# Nanobody substitutions against an alkylmercury lyase

A cysteine, flanked by serine and arginine on a short strand, is the most distinctive residue of the site examined here. The target was the alkylmercury lyase of Granulosicoccus sp., or possibly one domain of it, and the binder was a nanobody (VHH). All structures and binding effects were computed and would need confirmation by experiment.

Target sequence: MLIQLLVFEGCPMAEPARENLKEALTTCGIDTFEEIDILDSKSPEELRGWGSPTILVNGQDISGHKKGGGVSCRIYNMPGGVPDVQSIVNSLRNNAQ

Starting nanobody: EVQLVESGGGLVQPGGSLRLSCAASGRTDSIESMGWYRQAPGKGRELVAGIIVIVDLAGYADSVKGRFTISRDNAKNTLYLQMNSLRPEDTAVYYCAFNLEGEIYVDDSYVDYWGQGTLVTVSS

Computed backbone of the complex, before any changes:
Amino acid sequence: MLIQLLVFEGCPMAEPARENLKEALTTCGIDTFEEIDILDSKSPEELRGWGSPTILVNGQDISGHKKGGGVSCRIYNMPGGVPDVQSIVNSLRNNAQ
Amino acid sequence: EVQLVESGGGLVQPGGSLRLSCAASGRTDSIESMGWYRQAPGKGRELVAGIIVIVDLAGYADSVKGRFTISRDNAKNTLYLQMNSLRPEDTAVYYCAFNLEGEIYVDDSYVDYWGQGTLVTVSS
Repeated sequence: MLIQLLVFEGCPMAEPARENLKEALTTCGIDTFEEIDILDSKSPEELRGWGSPTILVNGQDISGHKKGGGVSCRIYNMPGGVPDVQSIVNSLRNNAQ
Repeated sequence: EVQLVESGGGLVQPGGSLRLSCAASGRTDSIESMGWYRQAPGKGRELVAGIIVIVDLAGYADSVKGRFTISRDNAKNTLYLQMNSLRPEDTAVYYCAFNLEGEIYVDDSYVDYWGQGTLVTVSS
């Protein structure tokens, strides 16, 4: 199972999303994920259209969001403005099967 | 319609400090994010710092983190950038930006409102 957190440093929502992902991984007994800085020149160019923060499980956004036009820092329409811990846990468990 | 006017730029020695101001006027009640960008000579305009209004959270480019602080005063409709420990590579025209959406864009072509810019020169 491939778990990726896509962020960039100027995004205010990156740290809240990272915290929720780490909590969800702990809940599921998973100890690793890949964090990708989408502004890093070494990062795959195809990932830059996702924006920040984005959580991919096996290449799919857990919130069902699709790639956008511009690289941006976005806020999710839910409490805290990022994917909540339970939503991440549900996605991780669905992909473990 | 929103109008933005920056001020506070100038010439400063390395290690010095400046505080930039961005006075906003017009219909500012629809603004959902705001930020500072800079453009060094011969370079593209880059994001320096941004705030998403509804969560009141700030983010900073790695090159300025720990040295710059973005803040706002809602009573005065003013956005600030406190710049400390200035370096020659901080020399640029600084622009404030306001957006109708709660996104902070890296690509400056998606910004809704720009100021005219204020020049900061850090001379070694």

Numbering runs sequentially along each chain and follows no antibody scheme. Each mutant was compared with the parent sequence, meaning the best design up to that point. The starting nanobody could not be placed on the target with confidence.

## 1. L57D/G102E

The L57D/G102E mutant was predicted to be a weaker binder than the parent sequence. It added acidic side chains to CDR2 and CDR3, but neither design had a reliable pose, so contacts could not explain the loss.

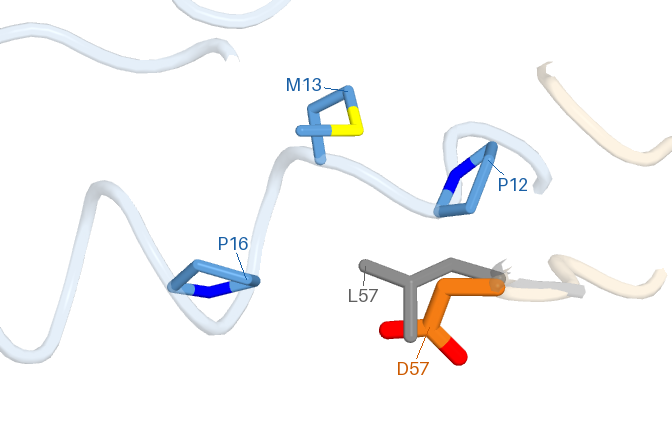
L57D near target P12, M13 and P16, with the old side chain in gray, the new one in orange and target residues in blue. Each close-up shows one of several predicted models, with close polar atoms joined by dashes; only those that persist from model to model count as bonds in the text.

## 2. L57I/G59D

L57I/G59D was flagged for a predicted loss of affinity. These CDR2 substitutions moved a side-chain branch closer to the backbone and replaced a glycine with an acid. The pose remained uncertain, and the starting sequence was kept.

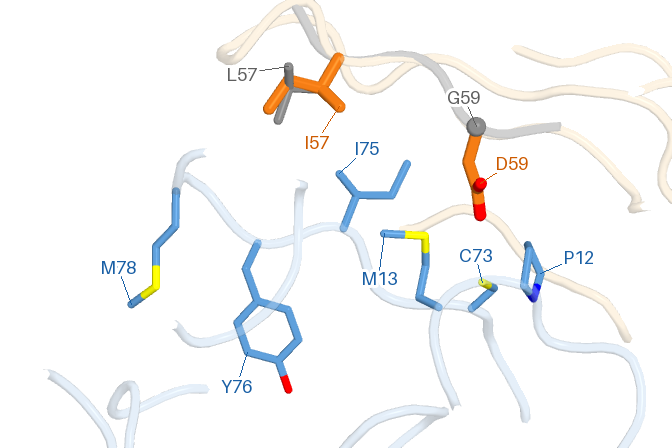
L57I/G59D, with the old binder laid onto the new pose, near target residues including P12, M13, C73 and I75.

## 3. I52F

Put simply, I52F was predicted to make the nanobody hold the target far more tightly. A confident pose emerged, with F52 of CDR2 resting against target P12, M13, C73, R74 and I75. The broad aromatic ring probably bridged this largely nonpolar patch better than isoleucine could. This mutant became the parent sequence.

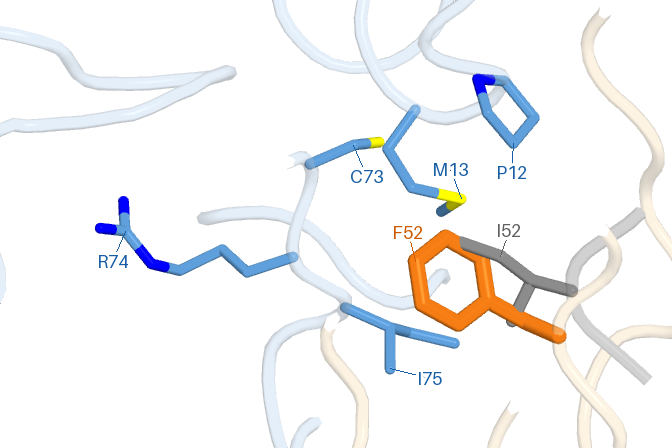
I52F with target P12, M13, C73, R74 and I75.

## 4. F52A/A58F

With F52A/A58F, the modelled binder was far weaker than the parent sequence, and its pose was no longer reliable. Alanine removed the ring from position 52, while a new ring replaced binder A58, which had only grazed target P12. Losing F52 was the likely cause, although crowding at 58 could have contributed.

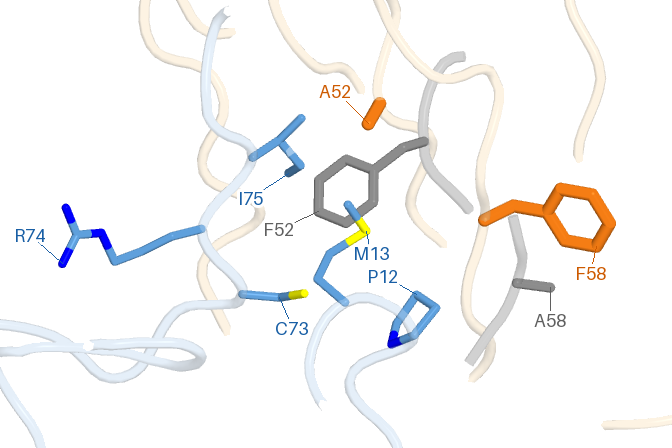
F52A/A58F near target P12, M13, C73, R74 and I75.

## 5. V106L/Y110L

For V106L/Y110L, the calculation pointed to lower affinity. In CDR3, L106 kept the valine's packing with target F8, L39 and V71 and its backbone hydrogen bond to V71. Binder Y110 had brushed target G69 and G70, whereas L110 brushed only G70. Binder Y105 also lost its packing with G70, while I104 gained contact with target P12. A poorer fit along the glycine-rich loop may explain the decline, but neither substitution was tested alone.

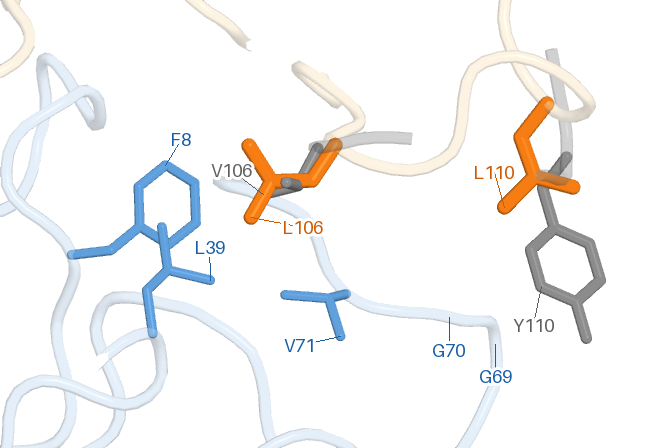
V106L/Y110L with target F8, L39, G69, G70 and V71.

## 6. G102A

G102A was expected to loosen the nanobody's hold. The backbone hydrogen bond from this CDR3 position to target I75 survived, so the contacts did not account for the result. Glycine may have allowed a backbone conformation that alanine adopts less easily.

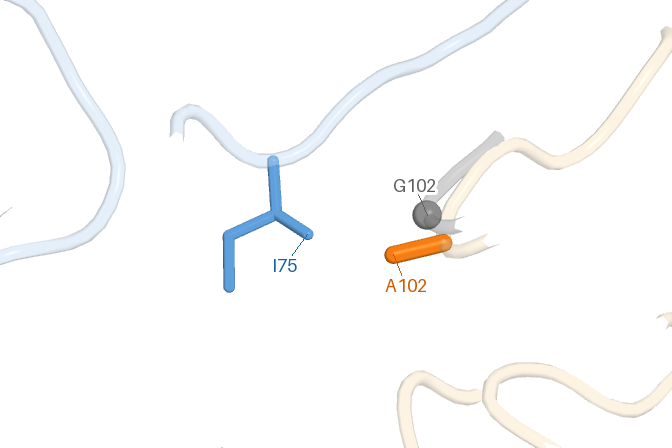
G102A with target I75.

## 7. I31V

The I31V mutant was computed to bind comparably to the parent sequence. Neither side chain at this CDR1 position touched the target consistently, which fit the indifference to one carbon fewer. I31 was retained.

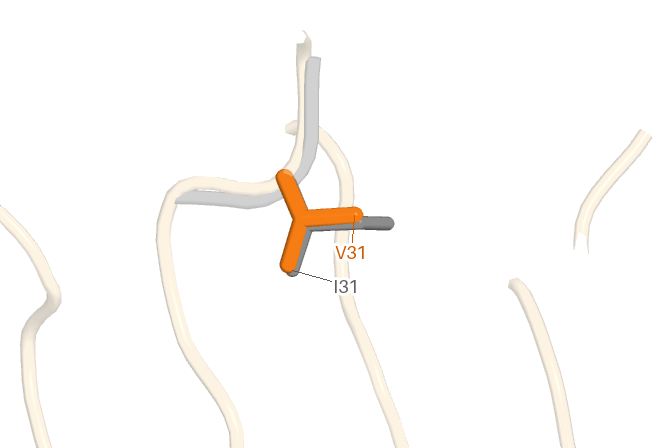
I31V, with no target residue close enough to be drawn.

## 8. E32I/G50L

E32I/G50L was flagged for a large predicted gain in affinity. Neither original residue had made a lasting contact. The new I32 in CDR1 lightly touched target I75, and L50 in CDR2 lay against target P12 and C73. Binder L57 also gained packing with P12, and framework Y60 formed a backbone hydrogen bond with target G10.

Leucine plausibly filled space beside F52, and removing the charge at 32 may have suited the nonpolar surroundings, but the two effects were not separated. Both substitutions joined I52F in the parent sequence.

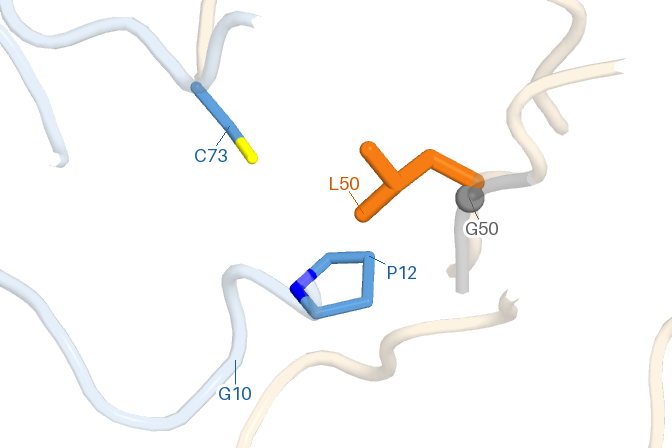
G50L with target G10, P12 and C73.

## 9. L50I

In the model, L50I made the nanobody bind far less tightly. The pose changed, and I50 met target I75 in place of P12 and C73. Because the two side chains are isomers, shape probably mattered more than hydrophobicity: isoleucine branches next to the backbone and may not have fitted the space leucine occupied.

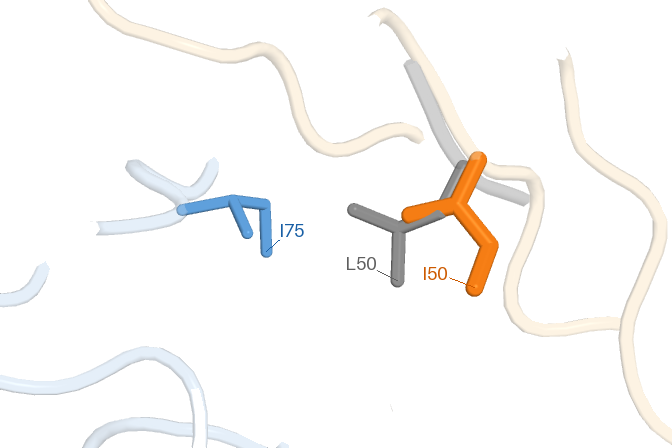
L50I with target I75, the old binder laid onto the new pose.

## 10. F52I

Reverting with F52I gave a far weaker predicted binder than the parent sequence. Isoleucine still reached target P12, M13 and I75, but not C73 or R74, and the salt bridge from binder E103 to R74 disappeared. Binder V55 shifted from target I75 to M13, and L57 from P12 to P16, while binder D62 came near the like-charged target D37. The ring thus appeared to hold neighboring contacts in place as well as making its own.

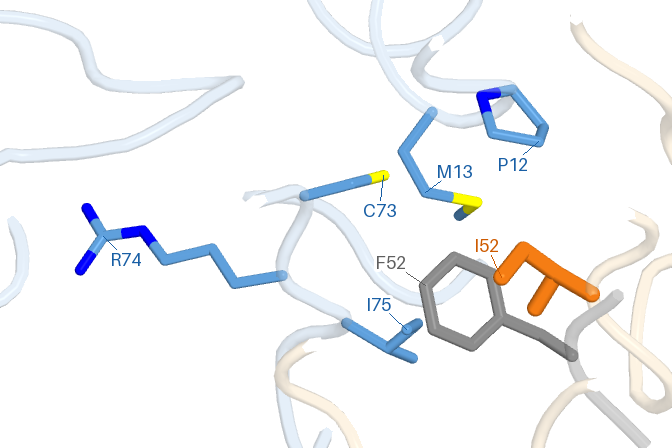
F52I with target P12, M13, C73, R74 and I75.

## 11. F52L/V106T

F52L/V106T carried a large predicted loss of affinity, and the complex could not be modelled with confidence. Leucine removed the aromatic face at 52, and threonine introduced a hydroxyl where valine had met the nonpolar target F8, L39 and V71. Either could have been responsible.

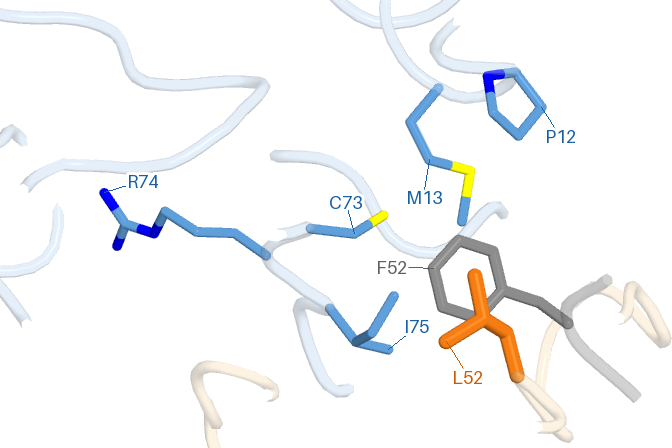
F52L near target P12, M13, C73, R74 and I75.

## 12. L57P

L57P was predicted to leave the nanobody holding the target about as before. Leucine had lain against target P12 and M13, whereas proline only skimmed P12. Binder I54 gained packing with target I75, and V55 with M13, which may have compensated. The parent sequence kept L57.

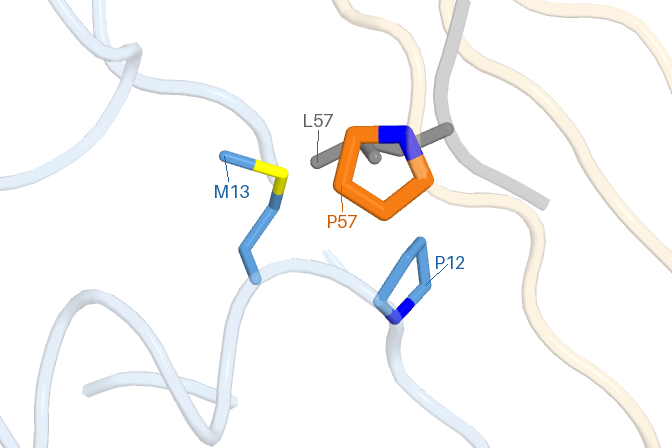
L57P with target P12 and M13.

## 13. F52E

The F52E mutant was modelled as a far weaker binder than the parent sequence. Glutamate retained contact with target M13 and I75 but lost P12, C73 and R74, although binder V55 gained M13. No salt bridge formed between E52 and R74, so the charge probably sat uncompensated on a nonpolar patch.

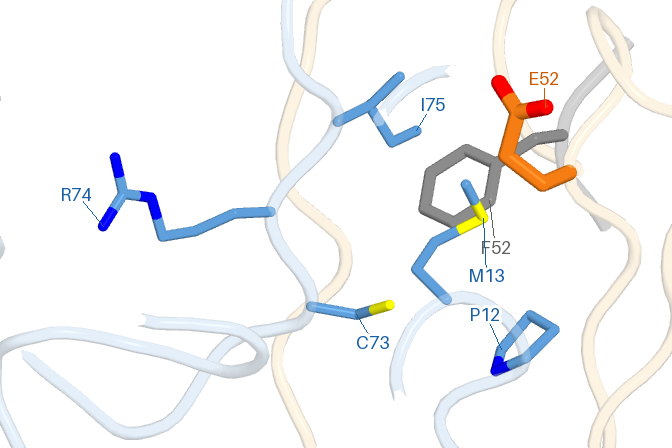
F52E with target P12, M13, C73, R74 and I75.

## 14. L50V/I104G

For L50V/I104G, a steep fall in affinity was predicted, and no dependable pose remained. Valine is shorter than the leucine that had reached target P12 and C73, and branches early, like isoleucine. Glycine may also have loosened CDR3 where I104 had made a backbone hydrogen bond with C73. The contributions could not be separated.

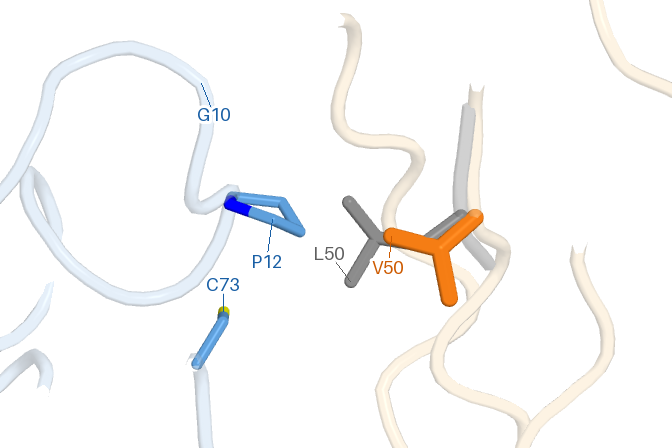
L50V near target G10, P12 and C73, with the mutant laid onto the earlier design's pose.

## 15. L57K/I104A

L57K/I104A was expected to weaken the nanobody's grip greatly, and its placement became uncertain. Lysine put a charge where leucine had met target P12 and M13. Alanine could in principle keep the backbone bond to target C73, but isoleucine may better support an extended strand. Neither substitution was isolated.

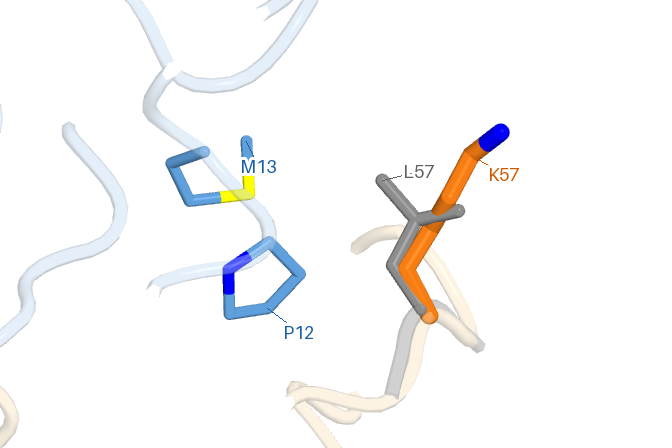
L57K near target P12 and M13, with the mutant laid onto the earlier design's pose.

## 16. G59R

With G59R, the predicted binder was far weaker than the parent sequence and lacked a reliable pose. Binder G59 had lain just within reach of target G10 and P12, next to the hydrogen-bonding Y60. There was probably too little room for a long, charged side chain.

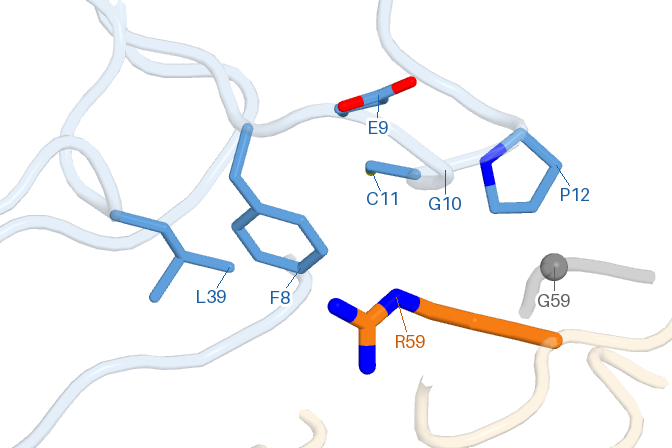
G59R near target F8, E9, G10, C11, P12 and L39.

## The resulting design and what the target favored

The best design overall was mutant 8, carrying E32I/G50L/I52F. It was predicted to bind far better than the starting nanobody, with a confidently modelled interface.

Final nanobody: EVQLVESGGGLVQPGGSLRLSCAASGRTDSIISMGWYRQAPGKGRELVALIFVIVDLAGYADSVKGRFTISRDNAKNTLYLQMNSLRPEDTAVYYCAFNLEGEIYVDDSYVDYWGQGTLVTVSS

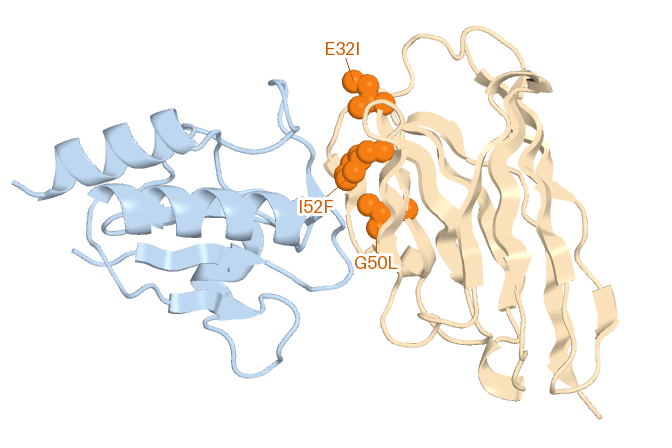
The whole final complex, with the target in pale blue, the binder in pale orange and side chains that differ from the start as orange spheres.

The predictions favored nonpolar CDR2 side chains of particular shapes. Phenylalanine at binder position 52 spanned target P12, M13, C73, R74 and I75, and leucine at 50 sat against P12 and C73. Binder V55 and L57 extended this surface, although 57 tolerated proline, and the Y60 backbone bonded to target G10.

CDR3 ran along the target strand, with backbone hydrogen bonds from binder G102, I104 and V106 to target I75, C73 and V71, respectively. Binder E103 supplied an acid that paired with target R74 and hydrogen-bonded to S72. Binder Y105 covered target G70 and S72, and V106 offered a small nonpolar side chain to F8, L39 and V71.

The predictions argued against aliphatic or acidic replacements at 52, early branching at 50, and giving up glycine at 59 or 102. Charge at 57, smaller residues at 104 and threonine at 106 also looked unfavorable, though each was tested only alongside another substitution.